Nanobody edits at the surface of a Bacillaceae phage transcriptional regulator

The surface that the nanobody covers on its target, a phage transcriptional regulator from Bacillaceae, is formed by helices and adjoining loops. It combines nonpolar side chains with a glutamine and several acidic and basic residues. All structures here are computer models of the two proteins together, and every outcome is predicted from them rather than measured.

Target sequence: MEYKCRLRVILAEKEIKHGDFAKQINTSAAAFSSIVNNHTLPSFETTYKISEVLEMDIKEIWVRIRNDL

Starting nanobody (VHH) sequence: QVQLVESGGGLVQAGGSLRLSCAASGFIFILYTMAWFRRAPGKEREFVAAITGGRGRTYYADSVKGRFTISRDHAKNTVSLQMNSLRPEDTAVYYCAAKQNGAGPVDVQENYEYWGQGTRVTVSA

A model of the two together, with the target as the first chain:
């Protein structure tokens, strides 16, 4: 089961730079880049923090990909 | 450096209106919940109103519901408190405060990381 990360779009819409956001949530630039590019999923703690800070449900940020695509 | 600077306080007769403003700098404004607290002479600081950065949800103390409106302007990094139908009991120093979105309940002053110096509001009979 794959997930599509929408953080690139979300941060662009809010006019937030990736580096500034990564710093806000105490995540290294490299780890954040990997998350944004769909290479890794964040830890539960990081996922929760991102959801809280953006005030968005986790399902609004990571969308599950279906077989019938 | 984070700064919160309040303005708009003053003397007003009961039934009148005032608009308080708080200019914020030094943090990513949309990621912070902004609030107003107030302290009347001889009393502890009490919650007045809050507005979250992301969804813009608003919260009010029961004593001000229907009379006060909190709003924020993302372009100007300001939060405002429109105070209508003022009563002598509203006399206090009003403080602007900021906390991260989701960092605890909005009405608990200990959850607020940054505070302004306050602006005085006096409501005469």
């Amino acid at each position: 089961m794959e997930y599509k990360c929408r953080l690139r779009v979300i941060l662009a819409e809010k006019e937030i730079k990736h580096g500034d956001f990564a710093k806000q949530i105490n995540t290294s630039a490299a780890a954040f880049s990997s998350i944004v590019n769909n290479h890794t999923l964040p830890s539960f703690e990081t996922t929760y923090k991102i959801s809280e800070v953006l005030e968005m449900d986790i399902k609004e940020i990571w969308v599950r990909i279906r077989n019938d695509l | 450096q984070v700064q919160l600077v309040e303005s708009g306080g003053g003397l007003v007769q009961a039934g009148g209106s005032l608009r308080l403003s708080c200019a914020a700098s030094g943090f990513i404004f949309i990621l912070y919940t902004m609030a107003w607290f107030r302290r009347a002479p001889g009393k502890e600081r009490e919650f007045v109103a809050a507005i979250t950065g992301g969804r813009g949800r608003t919260y009010y103390a029961d004593s001000v519901k229907g009379r006060f409106t909190i709003s924020r302007d993302h372009a100007k990094n300001t939060v405002s408190l429109q105070m209508n139908s003022l009563r002598p009991e509203d006399t206090a120093v009003y403080y602007c405060a900021a906390k991260q979105n989701g960092a605890g309940p909005v009405d608990v002053q200990e959850n607020y990381e940054y505070w302004g110096q306050g602006t005085r509001v006096t409501v005469s009979a």

Residues are numbered sequentially along each chain, not by an antibody scheme. In the starting design, I28 of the binding loop CDR1 rests against target I16 and D20, while binder L31 sits among target I16, F21, Q24 and V53. In CDR2, the side chain of T52 and the backbones of G54 and R55 hydrogen-bond to target E55. In CDR3, Q100 hydrogen-bonds to target K49, and N101 to the backbone of target V53. This design is the initial running best, and each candidate is made from the running best and compared with it.

The first candidate carries T52L, replacing the CDR2 threonine that lies against target E55 and hydrogen-bonds to it. It ranks worse than the starting design and is set aside. The model cannot place it reliably on the target, so its contacts are unknown. Leucine has no hydroxyl to offer the carboxylate, and its extra bulk may crowd the site.

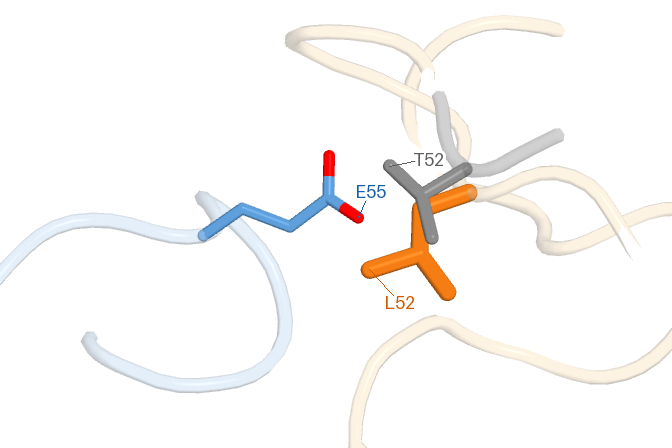
T52L is shown beside target E55, with the old side chain in gray, the new one in orange and the target residue in blue. Here and below, any dashes link polar atoms that lie close in one sampled model; the text counts only contacts that most of the models share.

The edit T52H exchanges the same threonine, a partner of target E55, for histidine. This candidate is predicted to bind more weakly, and threonine stays. No dependable pose emerges. Histidine can donate a hydrogen bond, so the result suggests that polarity is not enough and that a ring fits this position poorly.

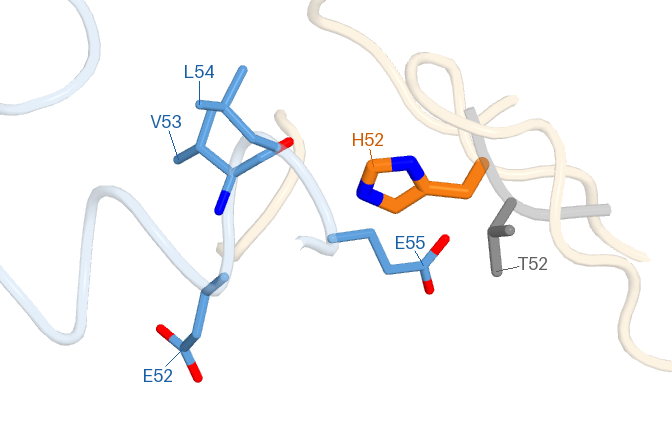
T52H is shown with target E52, V53, L54 and E55.

In G54V, valine replaces a CDR2 glycine that meets target E55 only through a backbone hydrogen bond. The candidate ranks better and becomes the running best. Binder V54 keeps that bond and adds side-chain contact with target L54 and E55. Elsewhere, binder N101 gains a hydrogen bond to target E55, while binder T52 loses its close packing against that residue. The valine probably helps by covering nonpolar surface that glycine leaves exposed.

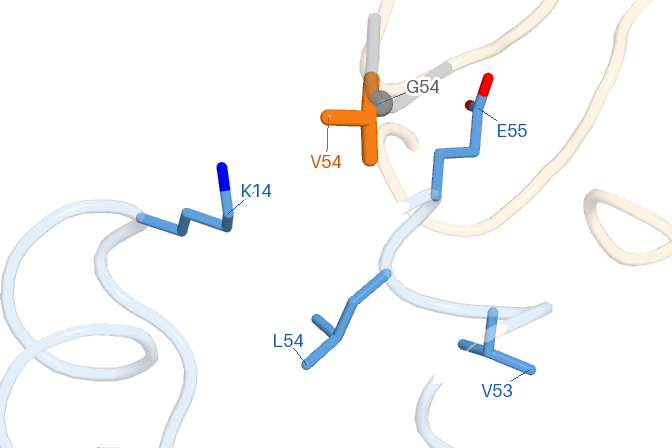
G54V is shown with target K14, V53, L54 and E55.

With V54 in place, T52S removes a methyl group from the binder threonine, which still hydrogen-bonds to target E55. The edit is expected to enhance affinity and is carried forward. Serine makes the same hydrogen bond, so the contacts alone do not explain the gain. Taken with the leucine and histidine results, it suggests that this position suits a hydroxyl on as small a side chain as possible.

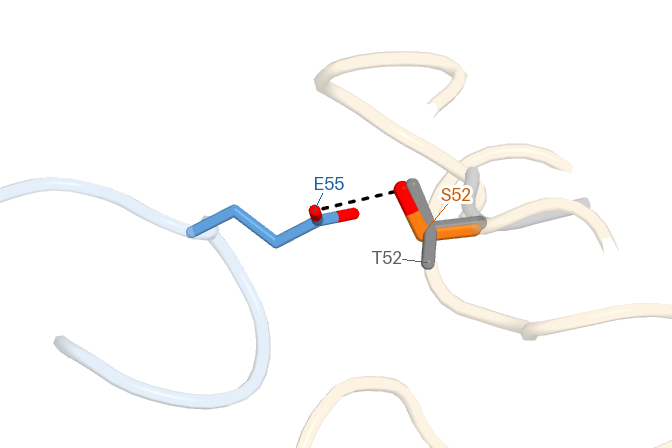
T52S is shown beside target E55.

The next candidate carries I30L in CDR1, where the isoleucine only grazes target I16. It ranks far worse, and the running best is unchanged. The leucine lies against target K14, and binder V54 gains contact with K14 along with backbone hydrogen bonds to target K14 and L54. However, binder Y32 loses its hydrogen bond and packing with target Q24, and the backbone of binder G53 loses its bond to target E55. Moving a side-chain branch appears to shift the loops, trading useful contacts for less useful ones.

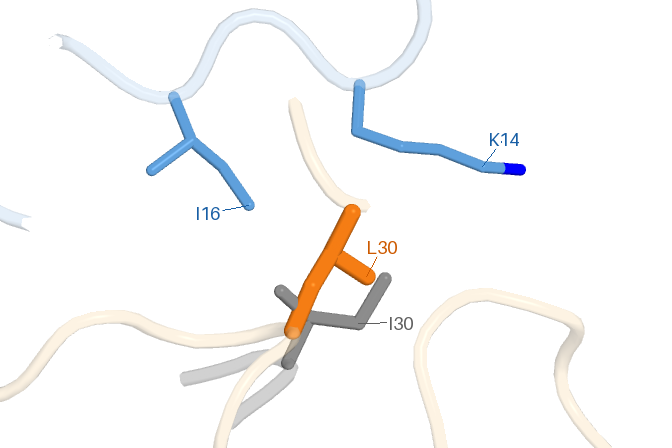
I30L is shown with target K14 and I16.

Two CDR3 edits, N101D and G102A, are made together. Binder N101 sits against target V53 and E55, hydrogen-bonding to E55 and to the V53 backbone, while binder G102 has only faint contact with target E52. The candidate is predicted to bind much more weakly and is dropped. Its position on the target is uncertain. A negative charge near target E55 is a plausible cause, but this pair alone cannot show which edit is responsible.

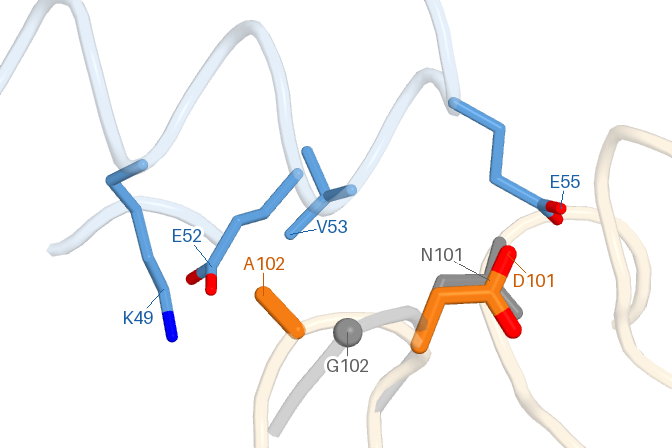
N101D and G102A are laid onto the earlier design's pose, with target K49, E52, V53 and E55.

N101V puts a nonpolar side chain in place of the asparagine that bonds to target E55 and the V53 backbone. A large reduction in affinity is expected, so asparagine is retained. The modeled complex is too uncertain to yield contacts. Valine cannot form side-chain hydrogen bonds, which suggests that nonpolar contact with target V53 is no substitute for the amide.

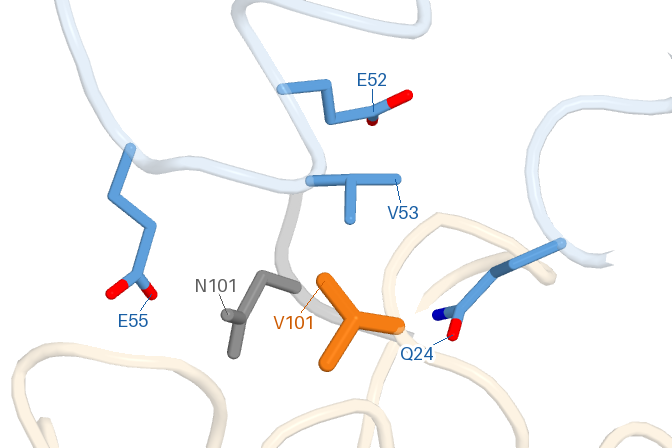
N101V is shown with target Q24, E52, V53 and E55.

N101D is then made alone, turning the amide that faces target V53 and E55 into a carboxylate of similar shape. This candidate ranks far worse than the running best and is discarded. It has no reliable pose, but it shows that N101D can cause a large drop without G102A. Aspartate cannot donate the hydrogen bonds that asparagine does, and it is probably repelled by target E52 and E55.

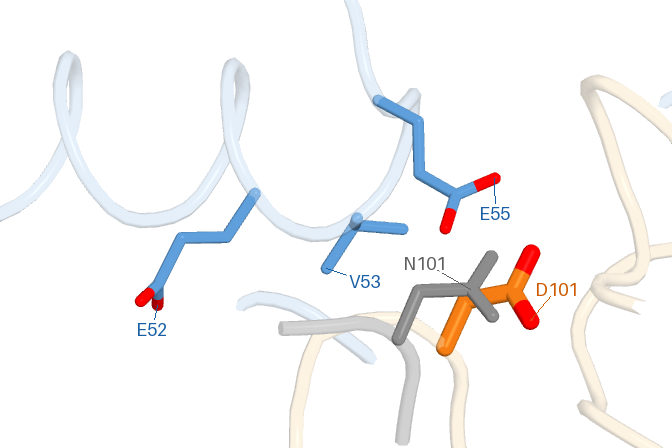
N101D is shown with target E52, V53 and E55.

In CDR1, I28N replaces the isoleucine that rests on target I16 and D20. Predicted binding is much weaker, and the edit is not kept. The asparagine only brushes target E15, I16 and D20. Binder I30 gains contact with target I16, and binder L31 and Q100 form new interactions with target Q24, but L31 loses target F21 and binder Y32 loses its hold on Q24. The nonpolar isoleucine likely helps seat the whole loop on this patch.

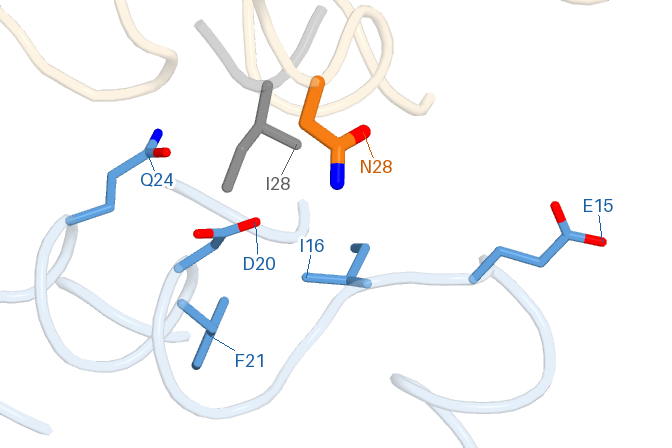
I28N is shown with target E15, I16, D20, F21 and Q24.

R55E reverses a charge in CDR2. The binder arginine lies along target E55, hydrogen-bonds to it through both backbone and side chain, and forms a salt bridge with target E60. The edit is expected to reduce affinity sharply, and arginine stays. Of those interactions, the new glutamate keeps only the bond from its own backbone, and it brings a like charge close to target E55. Lost attraction and added repulsion probably both contribute.

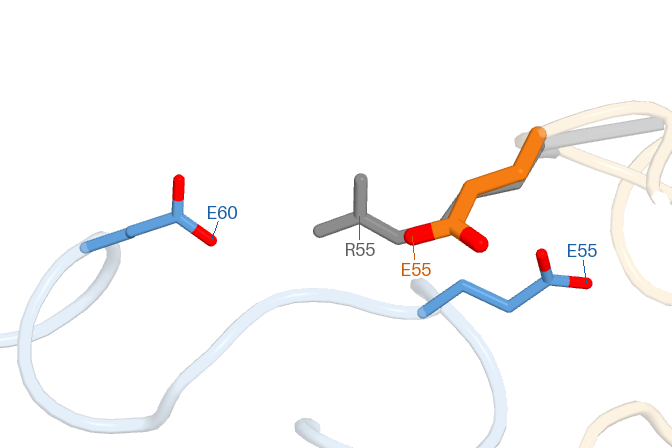
The binder edit R55E is shown with target E55 and E60.

Y32R changes the CDR1 tyrosine that leans on target Q24 and hydrogen-bonds to it. The candidate ranks worse, leaving the running best as it is. Arginine makes only marginal contact with Q24. Although it has hydrogen-bond donors, its flexible chain seems unable to reproduce the fit of a flat ring bearing a fixed hydroxyl.

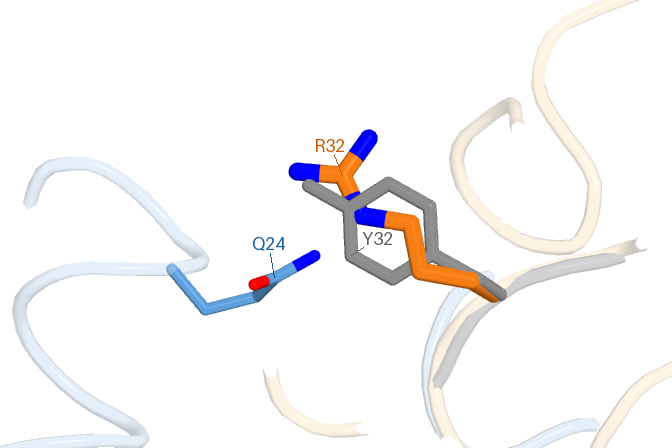
Y32R is shown beside target Q24.

V54T swaps a methyl for a hydroxyl on the binder valine, which contacts target L54 and E55 and bonds to E55 through its backbone. This candidate is predicted to bind far more weakly, so valine remains. Threonine preserves those contacts and adds a hydrogen bond to the backbone of target L54. Yet binder N101 loses its bond to target E55, and binder Y32 no longer presses against target Q24. The added bond may not repay the cost of burying a polar group and disturbing contacts in other loops.

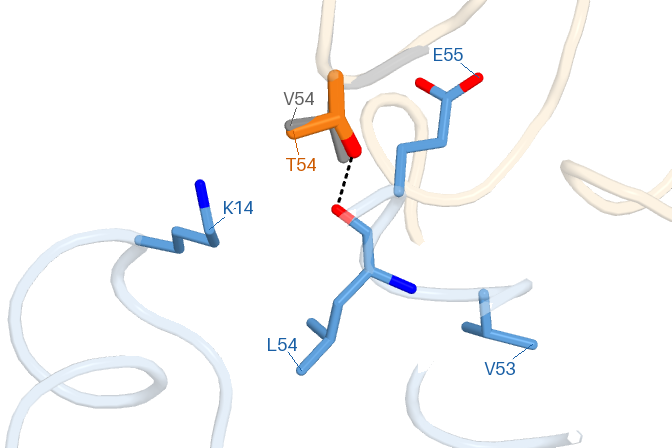
V54T is shown with target K14, V53, L54 and E55.

Another candidate combines V54H in CDR2 with G102Y in CDR3. The valine lies against target L54 and E55, and the glycine scarcely reaches target E52. The pair ranks far worse, and neither edit is kept. The model finds no convincing placement for this binder. Either ring could be too large for its site, and their effects cannot be separated.

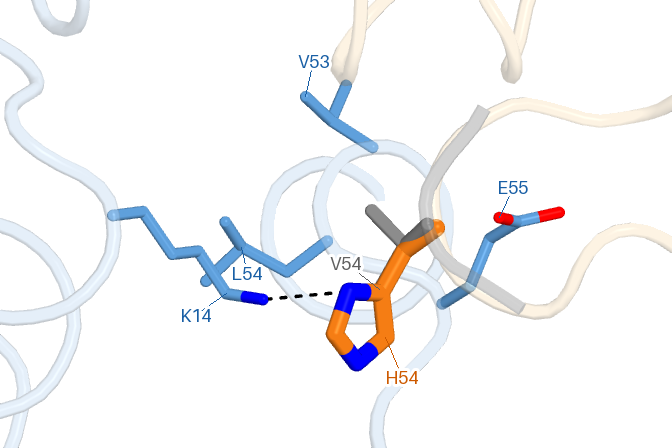
V54H is shown with target K14, V53, L54 and E55.

N101G removes the binder side chain that contacts and hydrogen-bonds with target V53 and E55. Affinity is expected to fall greatly, and the running best stands. Glycine retains only slight contact with target E52 and V53. Since it adds neither charge nor bulk, the result supports the inference from valine and aspartate that the amide itself matters, though a more flexible loop may also play a part.

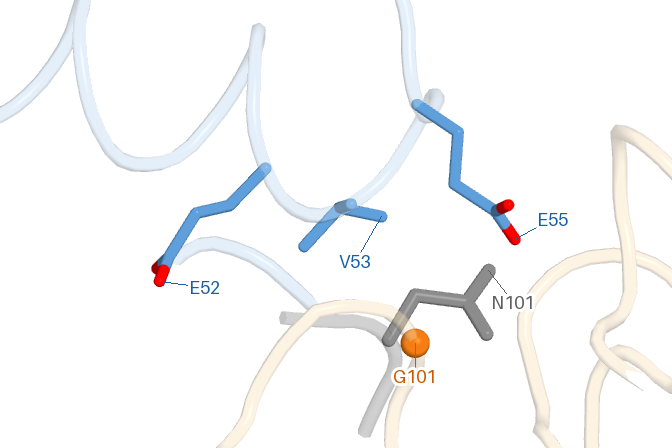
N101G is shown with target E52, V53 and E55.

The edits G56S and Q100E come together. Binder G56 in CDR2 has no persistent contact with the target, while Q100 in CDR3 hydrogen-bonds to target K49. The candidate is predicted to bind more tightly and becomes the running best, with both edits carried forward. Binder E100 forms a salt bridge with target K49 and a hydrogen bond to target Q24, whereas S56 still finds no lasting partner. The charge pairing is the likelier explanation, but neither edit is tested alone.

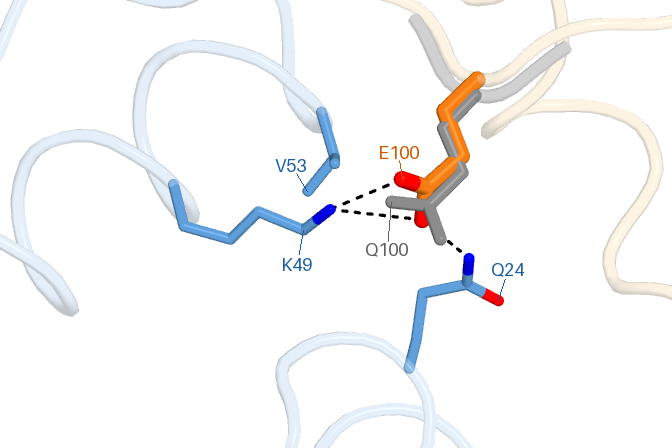
Q100E is shown with target Q24, K49 and V53.

On that design, Y32K is combined with R55L. The CDR1 tyrosine contacts and hydrogen-bonds to target Q24, and the CDR2 arginine engages target E55 and pairs with target E60. The candidate ranks far worse and is not adopted. Lysine hardly reaches Q24. Leucine keeps its own backbone bond and packing with target E55, but lacks the salt bridge and the bond to that residue's backbone. Binder I30 also loses contact with target K14. The lost interactions at either edited site could account for the drop.

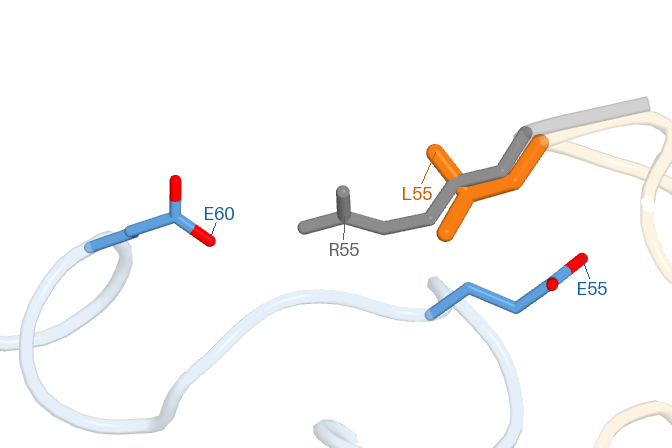
The binder edit R55L is shown with target E55 and E60.

The best design overall carries T52S, G54V, G56S and Q100E. It ranks far better than the starting design, and its interface is predicted with moderate confidence.

Final nanobody sequence: QVQLVESGGGLVQAGGSLRLSCAASGFIFILYTMAWFRRAPGKEREFVAAISGVRSRTYYADSVKGRFTISRDHAKNTVSLQMNSLRPEDTAVYYCAAKENGAGPVDVQENYEYWGQGTRVTVSA

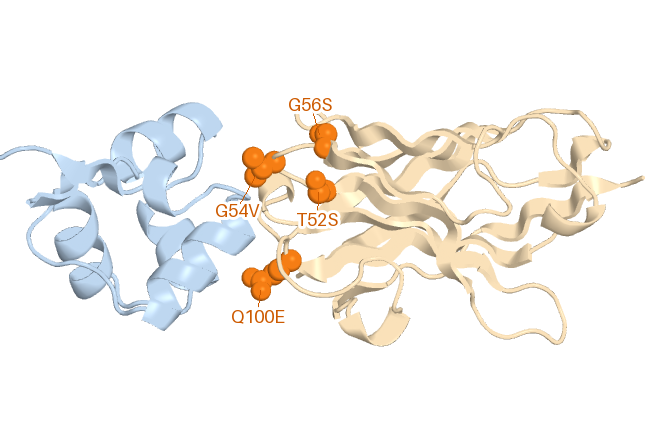
The whole final complex is shown with the target in pale blue, the binder in pale orange and the side chains that differ from the start as orange spheres.

The predictions favor a binder that surrounds target E55 with hydrogen-bond donors. These come from a small hydroxyl side chain at binder position 52, the CDR2 backbone at positions 53 to 55, and an asparagine at 101 that also bonds to the backbone of target V53. Beside this network, a compact nonpolar valine at 54 covers target L54. Complementary charges are favored as well, with arginine at 55 facing target E60 and, on the evidence of a paired edit, glutamate at 100 facing target K49. In CDR1, the preferred arrangement keeps I28, I30 and L31 over the patch around target I16, F21 and V53, with Y32 against target Q24.

The predictions disfavor larger side chains at binder position 52, polar replacements at 28 and 54, loss of the amide at 101, and negative charge near target E55. They also argue against trading the tyrosine at 32 for a long basic side chain. Even conservative edits such as I30L and V54T rank far worse despite making new contacts, so a local gain is best weighed against what the modeled interface loses elsewhere.